# Notebook: an antibody Fv against a Rosebushvirus minor tail protein

The target was a minor tail protein from Rosebushvirus, a genus of phages that infect mycobacteria. The chain shown may be only one domain of it.

Target sequence: MATTTTTTTTTTTTGWICQQPGHWTNDTGDHFASTRRVREGIIHSSEWMWRTTYDGVWLTNANTLADAKAAVALASDLEACRAKVQAELDHLVETGPDVPGAAALVANLRAALNGDDATLRSHAVHL

The site combined strand residues (Gln19, Gln20, His23, Phe32, Ser34, Arg51, Thr53, Val57, Trp58, Asn61), loops around Asp27 to Asp30, Arg36, Glu47, Asp55 to Gly56 and Asp116, and helical residues from Asn108 to His126. It therefore offered acidic, basic and aromatic surface close together.

The binder was an antibody Fv, with residues numbered sequentially along each chain, VH and VL.

Starting design, VH and VL: VH: EVQLVESGGGLVQPGGSLRLSCAASGFTYSDPFMHWVRQSPGKGLEWVARINLTSGRTRYADSVKGRFTISADTSKNTAYLQMNSLRAEDTAIYYCSRFGYDFGVYLAYWGQGTLVTVSS VL: DIQMTQSPILLSASVGDRVTITCRASQDIIEQLAWYQQRTNGSPRLLIYSASNLASGVPSRFSGSRSGTDFTLTISSLQPEDEADYYCQQNLGYLLTFGAGTKVEIK

Both the structures and the binding outcomes here were computed, not measured, and may be mistaken. Each mutant was compared with the reference, the best design so far.

## VH loops along Gly29, Asp30 and Arg51

The first mutant carried four VH edits: P32F, F99K, Y101N and D102K. In the reference, Pro32 lay against target Gly29, and Phe99 only grazed Gly56. Tyr101 packed on His23 and Arg36 and hydrogen-bonded to Arg36 through its backbone, while the backbone of Asp102 hydrogen-bonded to Arg51. If these edits were made together, binding was likely to be much poorer, so the reference stayed. The model settled on no dependable placement, leaving the new contacts unknown. Putting Lys102 near Arg51 may have added charge repulsion, but the edits were not separated.

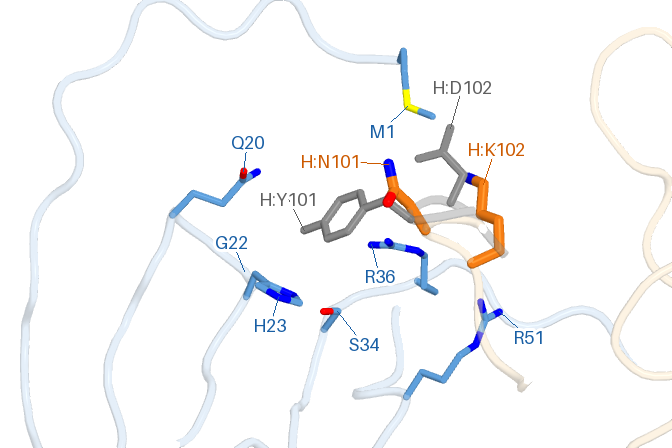
VH edits Y101N and D102K laid onto the earlier pose, with the old side chains gray, the new ones orange, and target residues including His23, Arg36 and Arg51 blue. Dashes in these pictures mark polar contacts in a single prediction; the description keeps to bonds found in a majority of the models.

The next mutant combined VH S55Q, R59I and F99Y with VL L54I. Ser55 had packed on Thr28 and Arg59 had formed a salt bridge with Asp55; Phe99 and VL Leu54 made only marginal contact, with Gly56 and Arg39. Provided all four edits were present, the binder's hold on the target was predicted to loosen greatly, and the reference was kept. The new interface could not be placed reliably. Uncharged Ile59 cannot form a salt bridge, which may account for part of the loss.

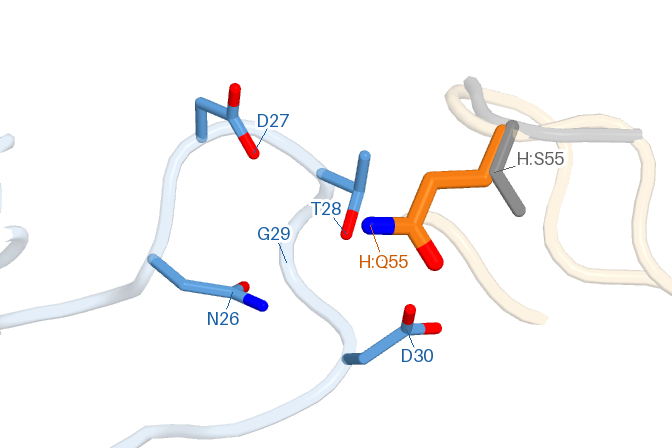
VH edit S55Q laid onto the earlier pose, near target Thr28, Gly29 and Asp30.

F33Y in VH was a single edit. Phe33 had packed on target Asp30 and Gly56. In simulations of the complex, the F33Y mutant was predicted to bind more favorably than the reference, and it became the new reference. Tyr33 still packed on Gly56 and now hydrogen-bonded to Asp30 and to the backbone of Gly56; VH Arg50 also gained a hydrogen bond to that backbone. The likely reason is that the tyrosine hydroxyl added polar contacts while the ring stayed.

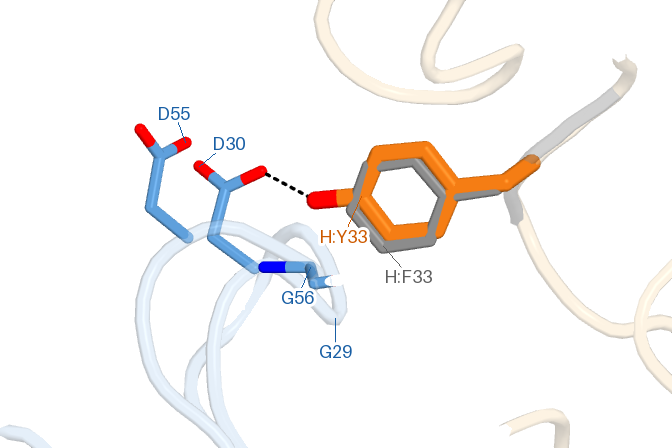
VH edit F33Y, with target Gly29, Asp30, Asp55 and Gly56.

F103D in VH was also tested alone. Phe103 had only skirted target Arg51. Introduced into this binder, F103D was a predicted setback for binding, and Phe103 was retained. Asp103 made the same marginal contact with Arg51, and VL Tyr94 lost its packing on Asp117. Opposite charges at 103 and Arg51 might have been expected to help, so the contacts did not clearly explain the result.

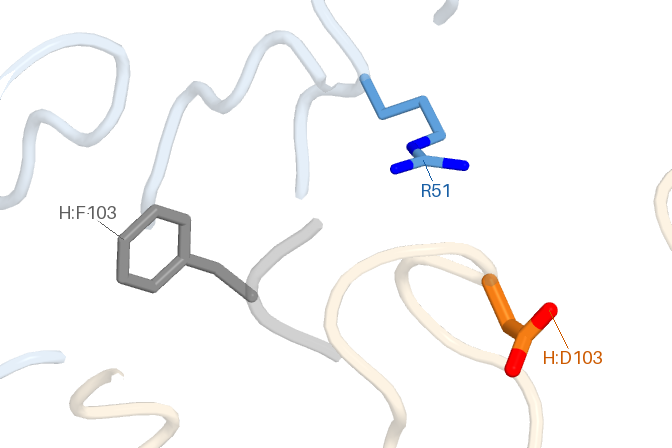
VH edit F103D, with the old binder laid onto the new pose, beside target Arg51.

The following mutant joined two VH edits, Y29R and N52K. Tyr29 had packed on and hydrogen-bonded to target Gln19; Asn52 had hydrogen-bonded to Asp30 and to the backbone of Thr28. Evaluated Y29R with N52K. This mutant was computed to bind far more weakly than the reference, which stood. No trustworthy pose emerged. Replacing two neutral, polar residues with longer, charged ones may have disturbed their contacts, though neither edit was tested alone.

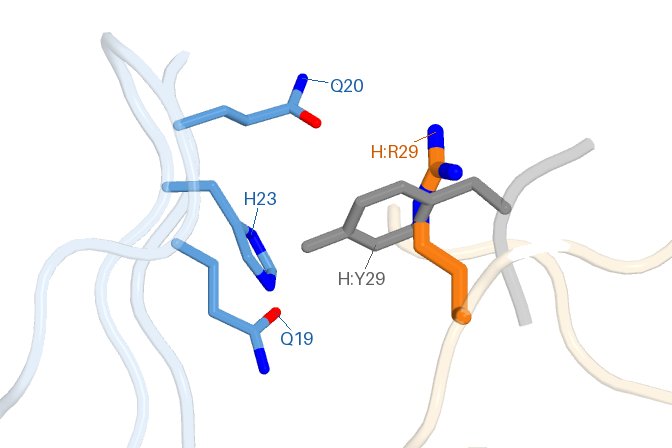
VH edit Y29R laid onto the earlier pose, near target Gln19, Gln20 and His23.

Another mutant carried VH R50Y, F99M and F103Y with VL D28E. Arg50 had formed a salt bridge with target Asp55 and hydrogen bonds to the backbones of Asp55 and Gly56. Phe99 and Phe103 sat at the margins, near Gly56 and Arg51, and VL Asp28 packed on Asn108. When the four edits were introduced into the reference, predicted binding was severely weakened; none was carried forward. Tyr50 kept only the hydrogen bond to the Asp55 backbone, and the other three positions kept their contacts. VL Tyr94 lost its hydrogen bond to Asp55, while VH Arg57 gained contacts with Gly29 and Asp30. Loss of the positive charge opposite Asp55 is a plausible contributor.

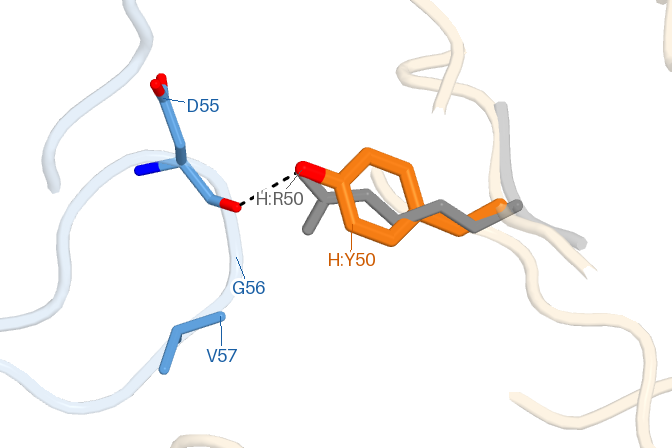
VH edit R50Y, with target Asp55, Gly56 and Val57.

## VL loops beside Trp58 and Asp116, with their VH neighbors

Attention moved to VL G93S and Y94R. Gly93 had lightly touched target Val57, Asp116, Ala118 and Thr119. Tyr94 had hydrogen-bonded to Asp55 and Arg121, packed on Asp55, Val57, Asp116, Asp117 and Ala118, and used its backbone to hydrogen-bond to Asp116. If G93S and Y94R were made together, binding was likely to be much poorer, and the reference held its place. The new arrangement was not resolved with confidence. Arg94 would bring positive charge near Arg121, a possible problem, although acidic residues also lay nearby.

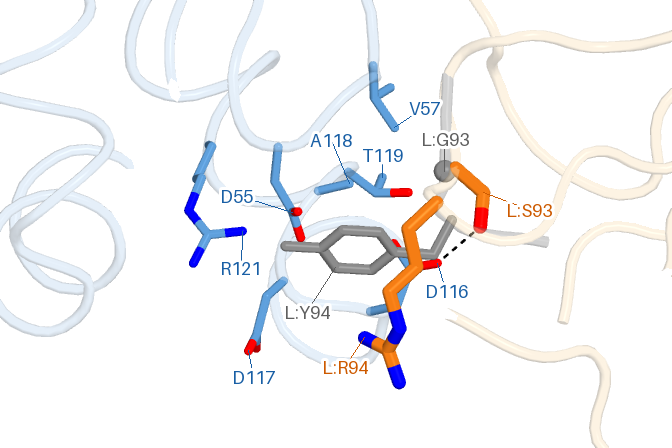
VL edits G93S and Y94R, with target Asp55, Asp116, Ala118 and Arg121 among the residues drawn.

The next pair was VH G104R and VL I30F. Gly104 had merely neared target Arg51, whereas Ile30 had packed on Trp58 and His126. Provided both edits were present, the binder's hold on the target was predicted to tighten, and the pair entered the reference. Phe30 packed on Trp58, His123 and His126; Arg104 remained marginal at Arg51. The aromatic ring probably suited this aromatic patch, but the pair was not split.

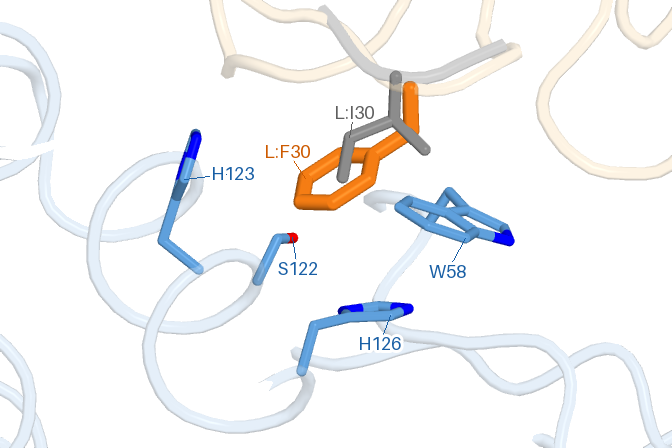
VL edit I30F, with target Trp58, Ser122, His123 and His126.

VH L53M and VL L96R were then tested together. Neither leucine had a steady contact with the target. In simulations of the complex, this mutant was predicted to bind about as favorably as the reference, which was left unaltered. Arg96 hydrogen-bonded to the backbone of target Gly56, and VH Arg50 packed on Asp55, while Met53 still touched nothing steadily. The added polar contact evidently brought no clear predicted gain.

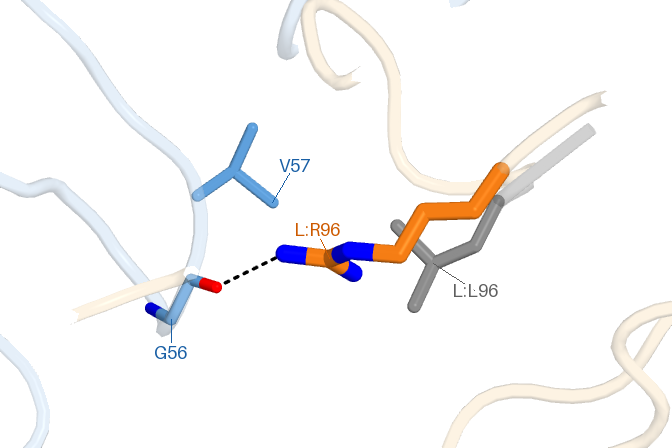
VL edit L96R, with target Gly56 and Val57.

A broader mutant had VH R50S and R59L with VL Y94F and L95G. Arg50 had hydrogen-bonded to the backbone of target Asp55, and Arg59 had paired with its acidic side chain. Tyr94 had its extensive contacts from Asp55 to Arg121, and Leu95 skimmed Asp116. Introduced into this binder, the set was a large predicted setback for binding, and all four edits were dropped. The pose was too uncertain to read. Removing two positive charges near Asp55 likely mattered, but the share due to each edit is unknown.

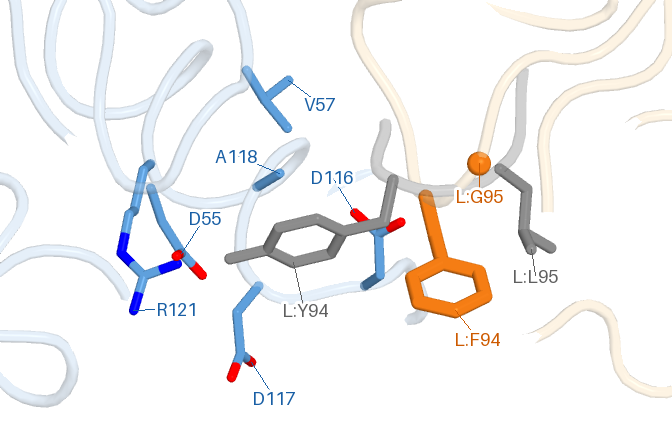
VL edits Y94F and L95G laid onto the earlier pose, with target Asp55, Asp116 and Arg121 among the residues drawn.

F30L and S50N, both in VL, followed. Phe30 had packed on target Trp58, His123 and His126; Ser50 had brushed Arg51. Evaluated F30L with S50N. This mutant was computed to bind far more weakly than the reference, so Phe30 and Ser50 remained. Leu30 kept Trp58 but lost both histidines, and Asn50 stayed marginal. Loss of the aromatic ring is the likelier cause, given the contacts, though the edits came together.

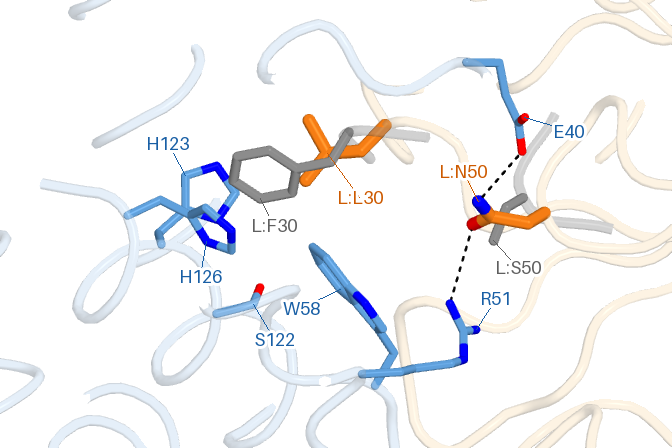
VL edits F30L and S50N, with target Arg51, Trp58, His123 and His126 among the residues drawn.

## Both chains around Asp55, Gly56 and Arg51

The next mutant held VH P32L and R57H with VL Q32M and Y94F. Pro32 had no steady contact in this reference. Arg57 had formed a salt bridge with target Asp55, Gln32 had packed on Trp58, and Tyr94 had its usual broad contacts. When these edits were introduced into the reference, predicted binding was severely weakened, and the reference persisted. No firm pose was obtained. A weaker charge partner for Asp55 at position 57 may have contributed, but blame cannot be divided.

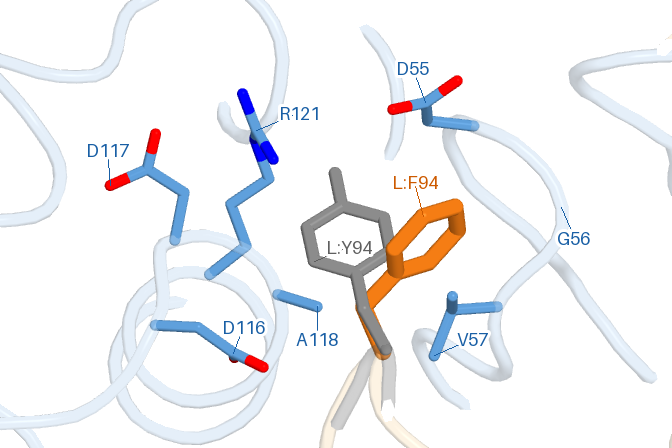
VL edit Y94F laid onto the earlier pose, near target Asp55, Asp116 and Arg121.

VH Y33R, Y101Q and V105F were combined with VL E31N. Tyr33 had packed on target Gly56 and hydrogen-bonded to its backbone; Tyr101 had hydrogen-bonded to Gln20. Val105 had packed on Thr53, Val57 and Trp58, and VL Glu31 had hydrogen-bonded to Asn61. If all four edits were made, binding was likely to be much poorer, so none was adopted. The new contacts could not be established. Four contacting positions had changed at once, and the model did not show which mattered most.

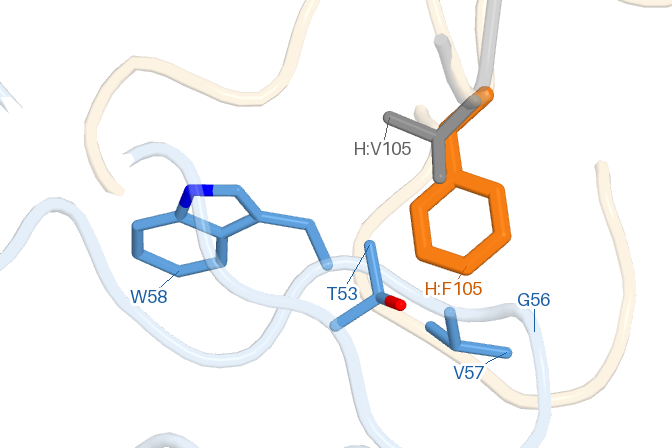
VH edit V105F laid onto the earlier pose, with target Thr53, Gly56, Val57 and Trp58.

VH S30T and Y33L came next. Ser30 had no steady contact, while Tyr33 had its packing and hydrogen bond at target Gly56. Provided both edits were present, the binder's hold on the target was predicted to stay about the same, and the reference was not replaced. Leu33 still packed on Gly56 but lost the hydrogen bond; Thr30 came near His23. VL Asp28 gained packing on His123, while VL Tyr94 lost its hydrogen bond to Asp55. Retained nonpolar packing may have offset the lost polarity.

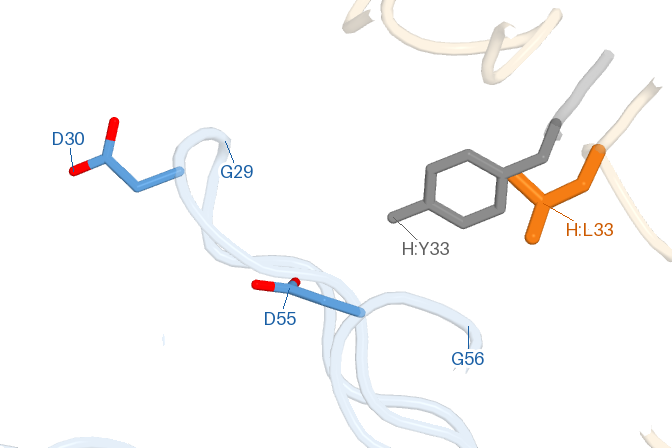
VH edit Y33L, with target Gly29, Asp30, Asp55 and Gly56.

Another set comprised VH R57Y and VL G93L, Y94K and L95V. Arg57 had paired with target Asp55; Gly93 and Leu95 lay at the edge of the Asp116 region, where Tyr94 made its many contacts. In simulations of the complex, this mutant was predicted to bind far less favorably than the reference, which was retained. Its interface remained unresolved. Loss of Arg57's charge could have hurt, but three neighboring VL edits obscured its effect.

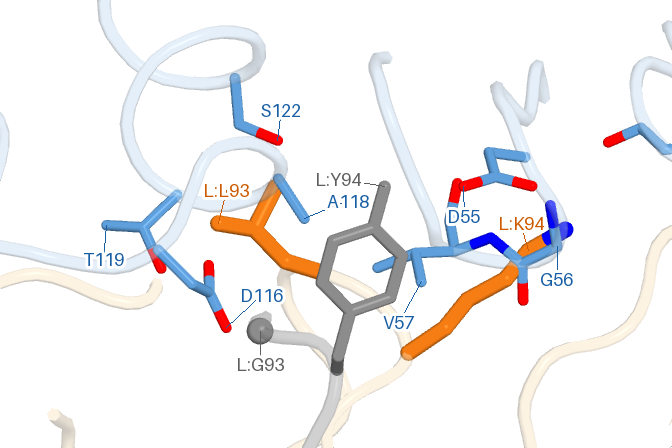
VL edits G93L and Y94K laid onto the earlier pose, with target Asp55, Asp116, Ala118 and Thr119 among the residues drawn.

L53M and L96R returned, now with VH F103D and VL L95S. Leu53 and VL Leu96 had lacked steady contacts, Phe103 had been marginal at target Arg51, and Leu95 marginal at Asp116. Introduced into this binder, the set was a predicted improvement for binding and became the reference. Asp103 packed on Arg51, where opposite charges may have helped, and Arg96 again hydrogen-bonded to the Gly56 backbone. Tyr33 gained a hydrogen bond to the Gly29 backbone; Asp102 packed on Arg36 and hydrogen-bonded to Ser34 through its own backbone. L53M with L96R had earlier been predicted neutral, so F103D, L95S or the combination seemed necessary. F103D alone had been predicted unfavorable in an earlier reference.

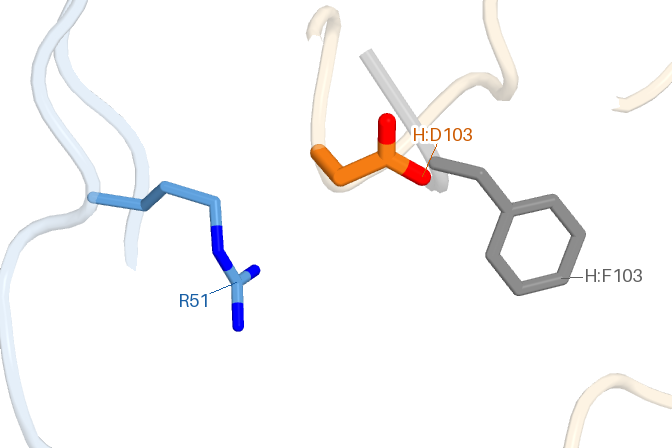
VH edit F103D, beside target Arg51.

VH Y33I was paired with VL Y94L. Tyr33 had hydrogen-bonded to the backbones of target Gly29 and Gly56 and packed on Asp55 and Gly56; Tyr94 had its broad contacts. Evaluated Y33I with Y94L. This mutant was computed to bind about as strongly as the reference, which was kept. Ile33 only skirted Gly56. Leu94 kept packing on Asp116 and Ala118 and its backbone hydrogen bond to Asp116, but lost the side-chain hydrogen bonds. VH Phe99 gained packing on Gly56, and contacts of Asn52 and Ser55 shifted from Thr28 toward Gly29 and Asp30, perhaps compensating.

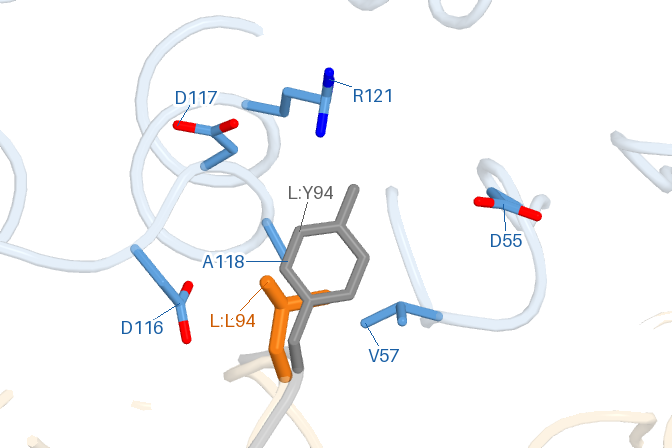
VL edit Y94L, with target Asp55, Asp116, Ala118 and Arg121 among the residues drawn.

The best design overall was therefore the mutant carrying F33Y, L53M, F103D and G104R in VH and I30F, L95S and L96R in VL. It was predicted to bind far better than the start.

Final design, VH and VL: VH: EVQLVESGGGLVQPGGSLRLSCAASGFTYSDPYMHWVRQSPGKGLEWVARINMTSGRTRYADSVKGRFTISADTSKNTAYLQMNSLRAEDTAIYYCSRFGYDDRVYLAYWGQGTLVTVSS VL: DIQMTQSPILLSASVGDRVTITCRASQDIFEQLAWYQQRTNGSPRLLIYSASNLASGVPSRFSGSRSGTDFTLTISSLQPEDEADYYCQQNLGYSRTFGAGTKVEIK

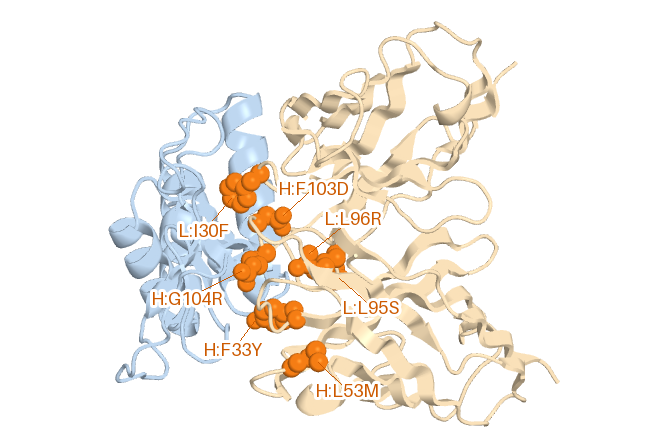
The whole final complex, with the target pale blue, the binder pale orange, and side chains that differ from the start shown as orange spheres.

## What this target wants from a binder

The predictions favor positive charge facing target Asp30 and Asp55. VH Arg50, Arg57 and Arg59 supply it, and every mutant that replaced one of them was predicted to fare far worse, though always alongside other edits. Keeping all three is the cautious choice.

At VH 33, tyrosine has the clearest support: it was predicted to improve on phenylalanine when tested alone. Leucine and isoleucine appeared in neutral pairs, so its hydrogen bonds seem useful rather than indispensable. At VL 30, an aromatic side chain is favored against Trp58, His123 and His126, with the reservation that both tests there included a second edit.

VL Tyr94 makes the broadest contacts. Mutants with arginine, lysine or phenylalanine there were predicted to do far worse in mixed sets, yet leucine was tolerated alongside Y33I. Tyrosine is thus a sound default, not a proven requirement.

Near target Arg36 and Arg51, acidic residues at VH 102 and 103 look suitable, and adding positive charge at 102 is best avoided. The predicted value of Asp103 depended on its surroundings: unfavorable alone, it was part of a favorable set later. VH Asn52 and Tyr101 and VL Glu31 add polar contacts worth preserving, although no test isolated them. Above all, the predictions caution against changing several contacting residues at once, which usually cost much predicted binding and hid the cause.